# Shaping an antibody against an Actinospica anti-sigma factor antagonist

The antibody Fv studied here covers a mostly helical surface of an anti-sigma factor antagonist from Actinospica. Leucines and alanine lie there among aspartates and arginines, whose long side chains offer both a charged tip and a stem to pack against.

Target sequence: MASMSVASAFDVRIDRSARQTVVRLIGELDLATCEHMRQAVADDALWDAPVVFDLSALKFCDSSGLRELLDLHRRAAARETPLRLAGVSAEVNRVFELTGALQYFDVYPDVAEALADPAQGSDSGSAGKSADSPES

Starting Fv: VH: EVQLLESGPGLVKPSQTLSLTCTVSGGLIITIFNFWSWIRQHPGKGLEWIGYIFLPDITDYNPSLKSRVAMSVDTSKNQFSLTLSSVTAADTAVYYCARFSFLKSYFDIWGQGTLVTVSS VL: DIQMTQSPSSLSASVGDRVTIACRASQSVYNTLNWYQQKPGKAPKLLIYAASKLQSGVPSRFSGSGSGTDFTLTISSVRPEDFATYFCQQDYNFPVTFGQGTKVDIK

A model of the two together, with the target as the first chain:
């Protein structure tokens, strides 16, 4: 199918800018769709800059889907790249809470708040320039 | 404390199927944070990852063995298993089962290993 | 596949010597590199993970360093119980691969 249908079970849309990347997950992430997720985020260049994953249109996530999300944490940590999740629904957040996965993610109410964090997209280096910051 | 133990025949004839079982004790096999793995070591050589399985039917296999390998989980017995078909003498090795800690990205618990010899 | 090459293949050391083992990956694995110790007749045991982090219960004479493609395991002062074979391992990209091993013998 050359075009994506609104009724697709799962879709990934990537919006790259000069400062950061926003990856939008749409639909249901489960055993049937996790390979699609894996292929869509396979490009190692994704981790060259801070990444926000927008989960606001993610309606469902089972254990297989959670494994894929936890793999994002692993890859970000290996690349020392800031990773943020935005817009996690109550249903998906319950999966995070019940499994103990929430502790591995920096979660924001929406993409705008995730992008507004001064440690992301405002510097070429993340921690070194904030040594004198009064916020801590 | 989680422990792993391999079991199965020590001798297999060429062209037959090698079957091994790993029994997990001290913990449940169904978790999202652990991948249950098979690794082998040829005599005098290094380690070769065969594959891992998590959640009863999600598997990844070493591409070099994928056409001959199958793995499965029996949750009622808290066991996972390996089959390797059409064996030859090149499949003679010590076979380990191991737990891969997904979030930490390493093998943290190993069985004692079992030698499988492929010989007429 | 990411090939992991260790050097030397074997070495001899006296108790108290500093031992250094190298591992080179054919492409970057960033910091996702682990070191295992295997004693004769035994399964491997994790020593170092994430290139430089010491696993719980491992003596502080073991240390790991490096990133990208070049990694080193160091034993600052070898003890008799350190006689073993050492393996590096990556899982950044599939398939999981191990180095061929470095055997450390007591002189």
């Amino acid at each position: 199918m050359a075009s994506m249908s609104v009724a697709s079970a799962f879709d990934v849309r990537i919006d790259r800018s000069a400062r950061q990347t926003v990856v939008r997950l749409i639909g249901e992430l489960d055993l049937a769709t996790c390979e699609h997720m894996r292929q869509a985020v396979a490009d190692d260049a994704l981790w060259d800059a801070p990444v926000v994953f927008d989960l606001s249109a993610l309606k469902f996530c089972d254990s297989s889907g959670l494994r894929e999300l936890l793999d994002l944490h692993r890859r970000a940590a290996a690349r020392e790249t800031p990773l943020r999740l935005a817009g996690v629904s109550a249903e998906v957040n319950r999966v995070f809470e019940l499994t103990g996965a929430l502790q591995y993610f920096d979660v924001y109410p929406d993409v705008a708040e995730a992008l507004a964090d001064p440690a992301q997209g405002s510097d070429s280096g993340s921690a070194g320039k904030s040594a004198d910051s009064p916020e801590s | 404390e989680v422990q792993l133990l391999e079991s199965g025949p020590g001798l297999v004839k060429p062209s037959q199927t090698l079957s091994l079982t790993c029994t997990v004790s001290g913990g449940l096999i169904i978790t999202i944070f652990n991948f249950w793995s098979w690794i082998r070591q040829h005599p005098g050589k290094g380690l070769e990852w065969i594959g891992y399985i998590f959640l009863p039917d999600i598997t990844d296999y070493n591409p070099s063995l994928k056409s001959r390998v199958a793995m499965s989980v029996d949750t009622s017995k808290n066991q996972f298993s390996l089959t390797l078909s059409s064996v030859t003498a090149a499949d003679t090795a010590v076979y380990y089962c191991a737990r891969f800690s997904f979030l930490k990205s390493y093998f943290d618990i190993w069985g004692q290993g079992t030698l499988v010899t492929v010989s007429s | 596949d990411i090939q992991m090459t260790q050097s030397p293949s074997s070495l001899s050391a006296s108790v108290g010597d500093r031992v250094t083992i190298a591992c080179r990956a054919s492409q970057s694995v960033y910091n996702t590199l682990n070191w295992y110790q295997q004693k004769p007749g035994k399964a491997p045991k994790l020593l170092i993970y994430a290139a430089s982090k010491l696993q719980s219960g491992v003596p502080s004479r073991f240390s790991g360093s490096g990133s990208g493609t070049d990694f080193t395991l160091t034993i600052s002062s070898v003890r008799p119980e350190d006689f073993a074979t050492y393996f590096c391992q990556q899982d950044y990209n599939f398939p999981v691969t191990f180095g061929q091993g470095t055997k450390v013998d007591i002189k």

Numbering runs sequentially along each chain, without an antibody scheme. At the start, the heavy-chain loops cover target Ser63, Ser64, Leu66, Arg67, Leu70, Asp71, Thr99 and Tyr104. The light-chain loops meet target Asp44, Ala78 and Arg79, and both chains reach Arg74.

All structures and outcomes here are computed, so each verdict comes from a prediction rather than an assay. Each mutant is built on, and compared with, the best design so far, called the baseline.

## Mutant 1

Heavy-chain p.Ile32Val with p.Tyr52Leu scores above the starting design. In CDR-H1, isoleucine rests on target Leu66 and Thr99, while the shorter valine keeps only Thr99. In CDR-H2, leucine gives up the tyrosine's glancing contact with target Arg67. These small losses do not explain the gain. Both mutations enter the baseline.

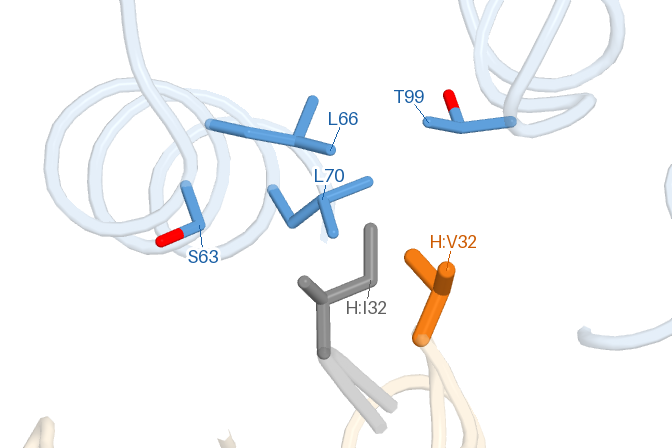
Heavy-chain p.Ile32Val, with the old side chain in gray, the new one in orange, and target Ser63, Leu66, Leu70 and Thr99 in blue. Here and below, any dashes link polar atoms that lie close in one sampled model; the description keeps to bonds found in a majority of the models.

## Mutant 2

Combining heavy-chain p.Leu103Arg with light-chain p.Asp91Ala and p.Tyr92Phe gives a far poorer predicted binder. The CDR-H3 arginine hydrogen-bonds to target Tyr104 but loses the leucine's packing against Leu70. In CDR-L3, alanine removes a salt bridge to target Arg74, and phenylalanine loses the tyrosine's hydrogen bond to target Asp44. Any of these could contribute, and none is kept.

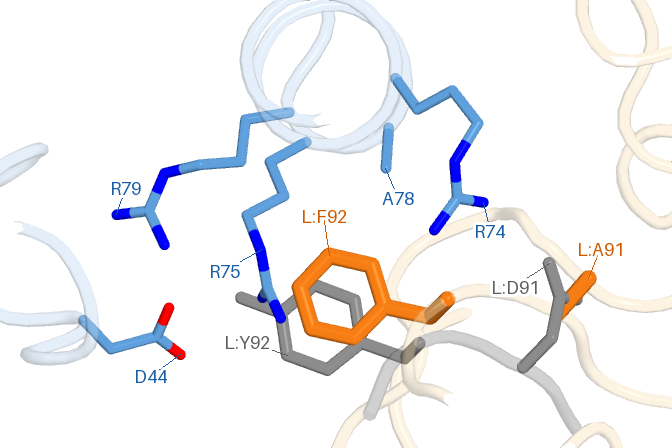
Light-chain p.Tyr92Phe and p.Asp91Ala beside target Asp44, Arg74, Arg75, Ala78 and Arg79.

## Mutant 3

With heavy-chain p.Leu55Asn and p.Lys104Leu plus light-chain p.Asn93Leu, the Fv is much less likely to bind, by the model. Heavy-chain position 55 loses a faint contact with target Ser63, and position 104 has no stable partner before or after. Light-chain Leu93 cannot reproduce the asparagine's hydrogen bond to target Arg75, a plausible but unisolated cost. The baseline stands.

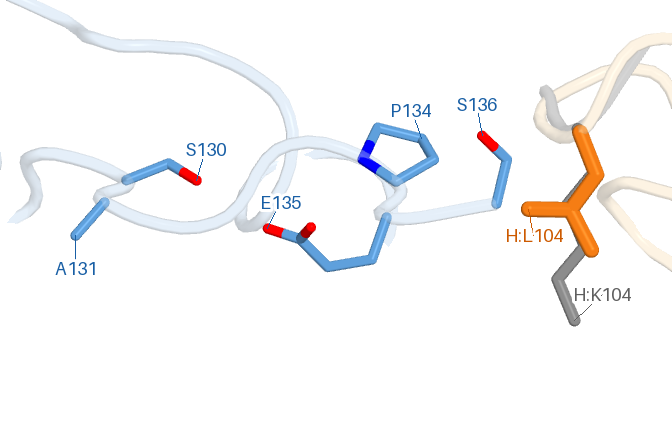
Heavy-chain p.Lys104Leu near target Ser130, Ala131, Pro134, Glu135 and Ser136.

## Mutant 4

Heavy-chain p.Phe102Tyr, together with light-chain p.Asn31Ile and p.Asn93Gln, scores below the baseline. Heavy-chain Phe102 lies against target Arg67, Leu70, Asp71 and Arg74. Tyrosine adds a hydrogen bond to Asp71 but leaves Arg67, and heavy-chain Ser105 loses its bond to Arg74.

Light-chain Ile31 gains packing against target Ala78 and Glu80, while Gln93 drops the bond to target Arg75. The new contacts apparently fail to repay the lost ones, and the set is discarded.

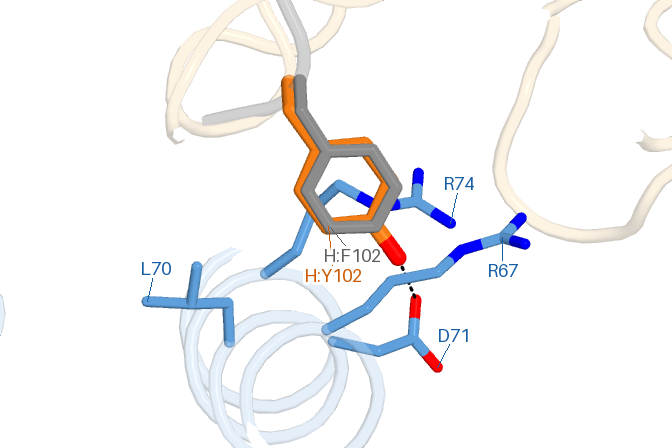
Heavy-chain p.Phe102Tyr among target Arg67, Leu70, Asp71 and Arg74.

## Mutant 5

On its own, heavy-chain p.Leu103Arg makes a far poorer predicted binder and is not retained. Leucine sits against target Leu70 and Tyr104, but the mutant cannot be placed reliably, so its contacts are unknown. A long, positive side chain probably suits this hydrophobic patch near target Arg74 badly. This mutation could suffice to explain mutant 2.

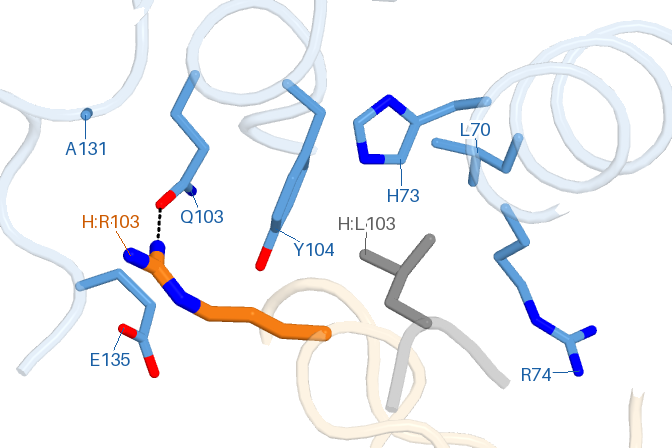
Heavy-chain p.Leu103Arg with nearby target residues, including Leu70, His73, Arg74 and Tyr104.

## Mutant 6

The combination of heavy-chain p.Phe54Thr and p.Phe102Trp with light-chain p.Tyr92Gln scores far below the baseline. The original rings cover target Arg67, the helix onward to Arg74, and Asp44 with Ala78, respectively. No dependable arrangement emerges for the mutant, so lost packing and crowding by tryptophan remain guesses. The baseline is unchanged.

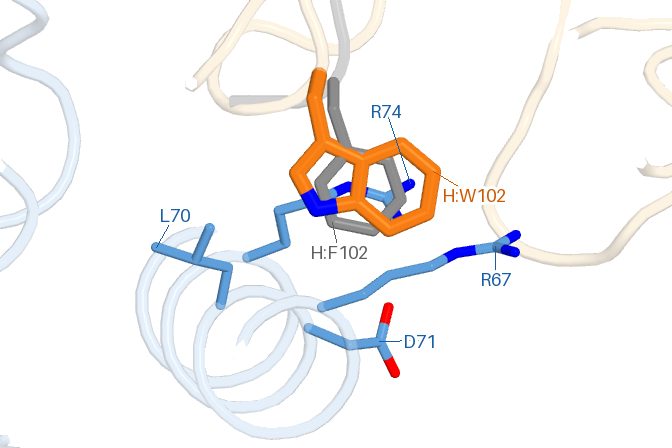
Heavy-chain p.Phe102Trp beside target Arg67, Leu70, Asp71 and Arg74.

## Mutant 7

Heavy-chain p.Thr31Gln scores about level with the baseline. Neither side chain at this CDR-H1 position makes a lasting contact with the target, which fits a neutral exchange of polar residues. Threonine stays.

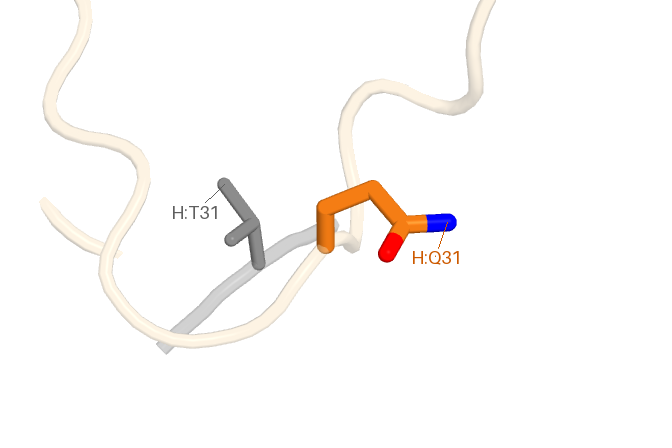
Heavy-chain p.Thr31Gln, with no target residue close enough to draw.

## Mutant 8

By the model, light-chain p.Tyr92Phe with p.Asn93Asp is much less likely to bind. Tyr92 hydrogen-bonds to target Asp44 and packs against it and Ala78, whereas phenylalanine only grazes target Arg74 and Arg79. Despite its complementary charge, Asp93 loses the bond to target Arg75. These CDR-L3 hydrogen bonds seem valuable, though their shares cannot be separated. Neither mutation is kept.

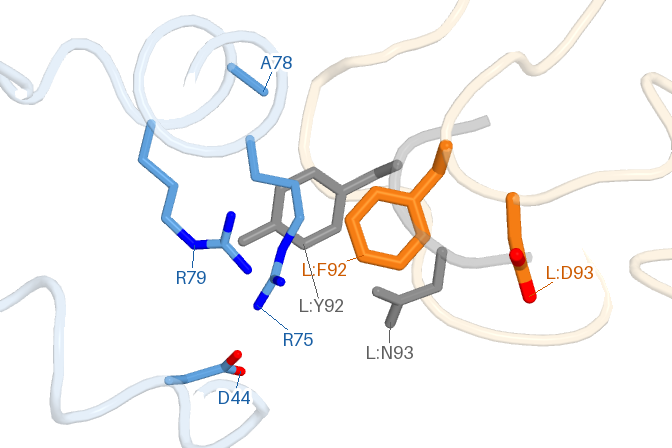
Light-chain p.Tyr92Phe and p.Asn93Asp near target Asp44, Arg75, Ala78 and Arg79.

## Mutant 9

Heavy-chain p.Ile58Val and p.Phe102His, joined by light-chain p.Asn31Met, yield a poorer predicted binder. Position 58 trades target Ser64 for Arg67. Histidine bonds to target Asp71 but stops packing against Arg67 and Arg74, while methionine, like asparagine, only brushes target Ala78.

Hydrogen bonds to target Arg74, Arg75 and Arg79 also disappear elsewhere. As in mutant 4, a bond to Asp71 does not rescue the combination, and the baseline holds.

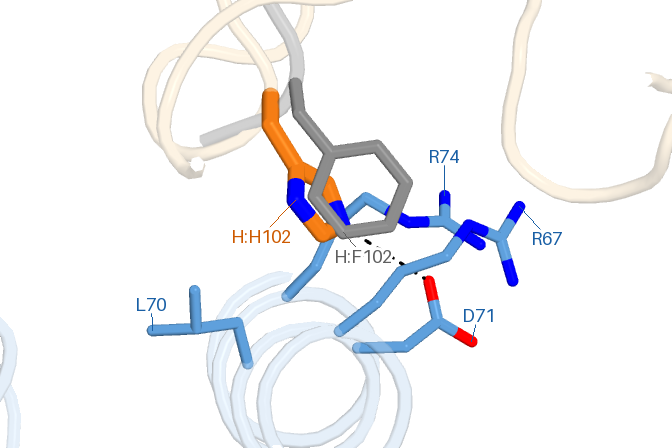
Heavy-chain p.Phe102His among target Arg67, Leu70, Asp71 and Arg74.

## Mutant 10

Light-chain p.Asp91Ala alone leaves predicted binding about the same. The salt bridge to target Arg74 goes, but the backbone hydrogen bond survives, and light-chain Tyr92 adds its own backbone bond to that arginine. The charge therefore looks dispensable, although the mutation is not adopted here.

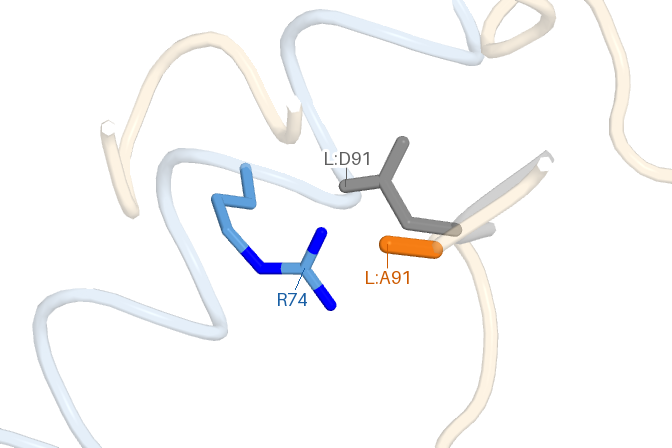
Light-chain p.Asp91Ala beside target Arg74.

## Mutant 11

An Fv carrying heavy-chain p.Phe35Gln and p.Leu103Lys with light-chain p.Asp91Ser scores below the baseline. Glutamine loses the ring's contact with target Arg67, and lysine retains target Tyr104 but not Leu70. Serine keeps only the backbone bond to target Arg74, which also loses its bond from heavy-chain Ser105. Since removing the aspartate is tolerated in mutant 10, the heavy-chain mutations are the likelier causes. All are dropped.

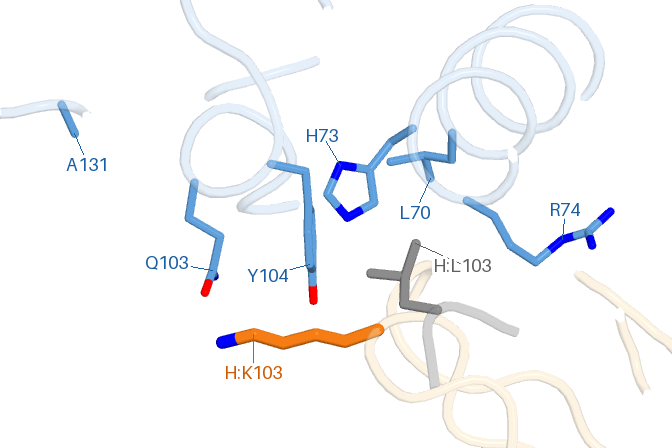
Heavy-chain p.Leu103Lys with surrounding target residues, including Leu70, His73, Arg74 and Tyr104.

## Mutant 12

Heavy-chain p.Ile58Val and p.Tyr106Lys, with light-chain p.Asp91Ala, make a better predicted binder. Where isoleucine meets target Ser64, valine also reaches Ser63 and Arg67. Position 106 has no consistent target contact in either form, and Ala91 behaves as in mutant 10.

Elsewhere, heavy-chain Leu103 gains target His73, and heavy-chain Lys104 gains target Asp132. Broader packing may explain the improvement, but no single mutation can claim it. All three join the baseline.

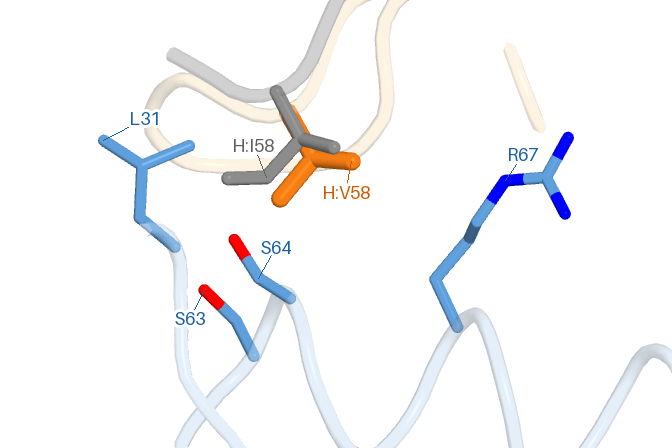
Heavy-chain p.Ile58Val near target Leu31, Ser63, Ser64 and Arg67.

## Mutant 13

With heavy-chain p.Phe102Ile alone, the Fv is more likely to bind, by the model. Isoleucine keeps target Leu70 and Arg74 while releasing Arg67 and Asp71. Heavy-chain Phe33 and Leu103 lose contact with target Leu70, but heavy-chain Lys106 forms a salt bridge to target Glu135, and light-chain Tyr30 and Asn31 settle against target Ala78. The smaller, still hydrophobic side chain may let the loops seat more favorably. It is carried forward.

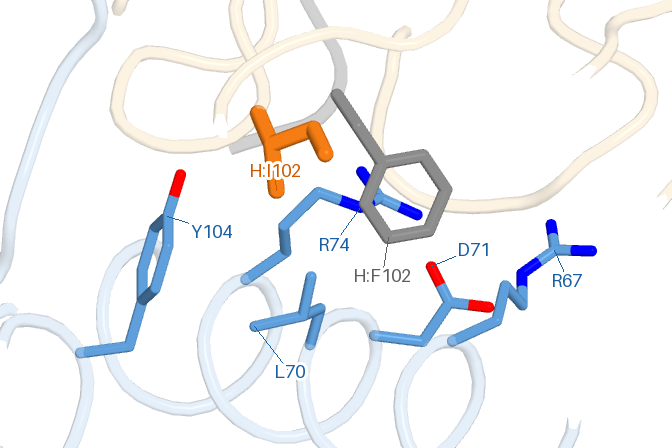
Heavy-chain p.Phe102Ile among target Arg67, Leu70, Asp71, Arg74 and Tyr104.

## Mutant 14

Pairing heavy-chain p.Asn34Thr with p.Val58Tyr scores below the baseline. Threonine loses a marginal contact with target Ser133, and tyrosine keeps target Arg67 but leaves Ser63 and Ser64. The Fv shifts, and heavy-chain Asp60 loses its salt bridge to Arg67. The ring may be too bulky here, though it is not tested alone. Neither mutation is retained.

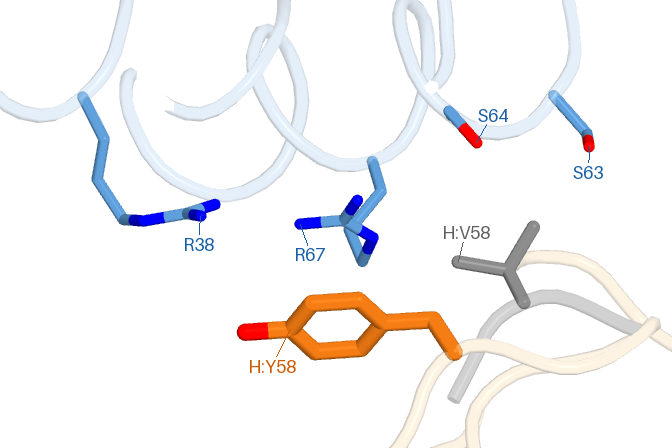
Heavy-chain p.Val58Tyr beside target Arg38, Ser63, Ser64 and Arg67.

## Mutant 15

Heavy-chain p.Phe54His and p.Leu103Arg plus light-chain p.Tyr92Phe produce a far poorer predicted binder. Histidine loses target Leu70, and arginine keeps target Tyr104 but loses His73, Ala131 and Asp132. Lacking the hydroxyl, phenylalanine forfeits hydrogen bonds to target Asp44, Arg75 and Arg79. The heavy-chain Lys106 salt bridge also breaks. Mutant 5 makes the arginine a likely contributor, and the baseline stays.

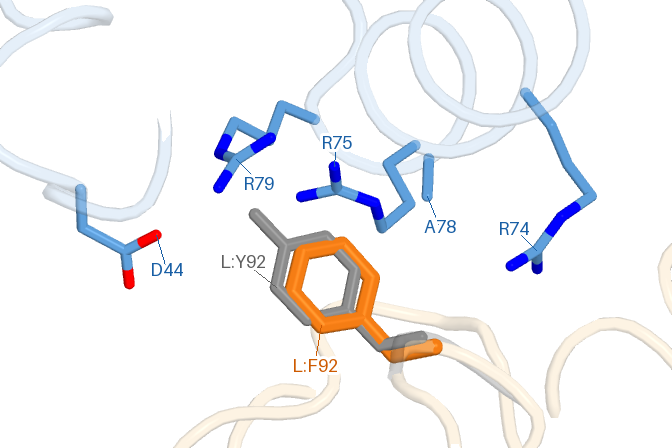
Light-chain p.Tyr92Phe near target Asp44, Arg74, Arg75, Ala78 and Arg79.

## What this target asks of a binder

The best design is mutant 13, which scores far above the start. It carries heavy-chain p.Ile32Val, p.Tyr52Leu, p.Ile58Val, p.Phe102Ile and p.Tyr106Lys, with light-chain p.Asp91Ala.

Final Fv: VH: EVQLLESGPGLVKPSQTLSLTCTVSGGLIITVFNFWSWIRQHPGKGLEWIGLIFLPDVTDYNPSLKSRVAMSVDTSKNQFSLTLSSVTAADTAVYYCARFSILKSKFDIWGQGTLVTVSS VL: DIQMTQSPSSLSASVGDRVTIACRASQSVYNTLNWYQQKPGKAPKLLIYAASKLQSGVPSRFSGSGSGTDFTLTISSVRPEDFATYFCQQAYNFPVTFGQGTKVDIK

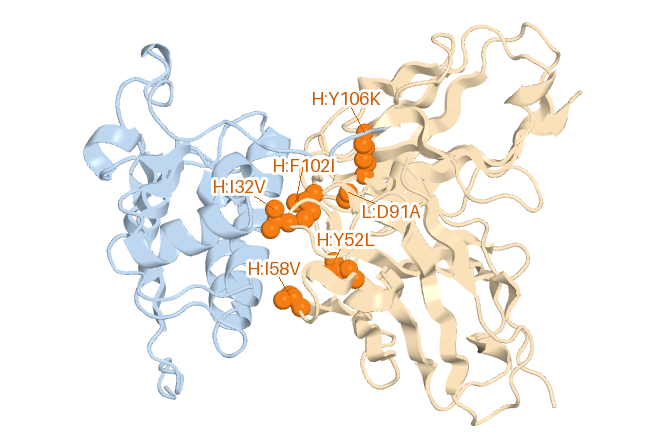
The final complex, with the target in pale blue, the binder in pale orange, and side chains that differ from the start as orange spheres.

At the center, the predictions favor aliphatic side chains in CDR-H3: heavy-chain Ile102 against target Leu70 and Arg74, and heavy-chain Leu103 against target His73 and Tyr104. Single mutations support both choices.

The remaining preferences rest mainly on combined mutations and modelled contacts. Target Arg67 appears to suit the rings of heavy-chain Phe35 and Phe54, a compact Val58 and an acidic Asp60. Target Glu135 pairs with heavy-chain Lys104 and Lys106. Around target Asp44, Arg75 and Arg79, the predictions favor keeping light-chain Tyr30, Tyr92 and Asn93, all able to hydrogen-bond. Light-chain position 91 holds target Arg74 through its backbone and needs no charge.

The clearest thing to avoid is arginine at heavy-chain 103, and lysine there is also suspect. With less certainty, the predictions disfavor polar or larger rings at heavy-chain 102, a bulky ring at heavy-chain 58, and removal of the hydroxyl from light-chain Tyr92.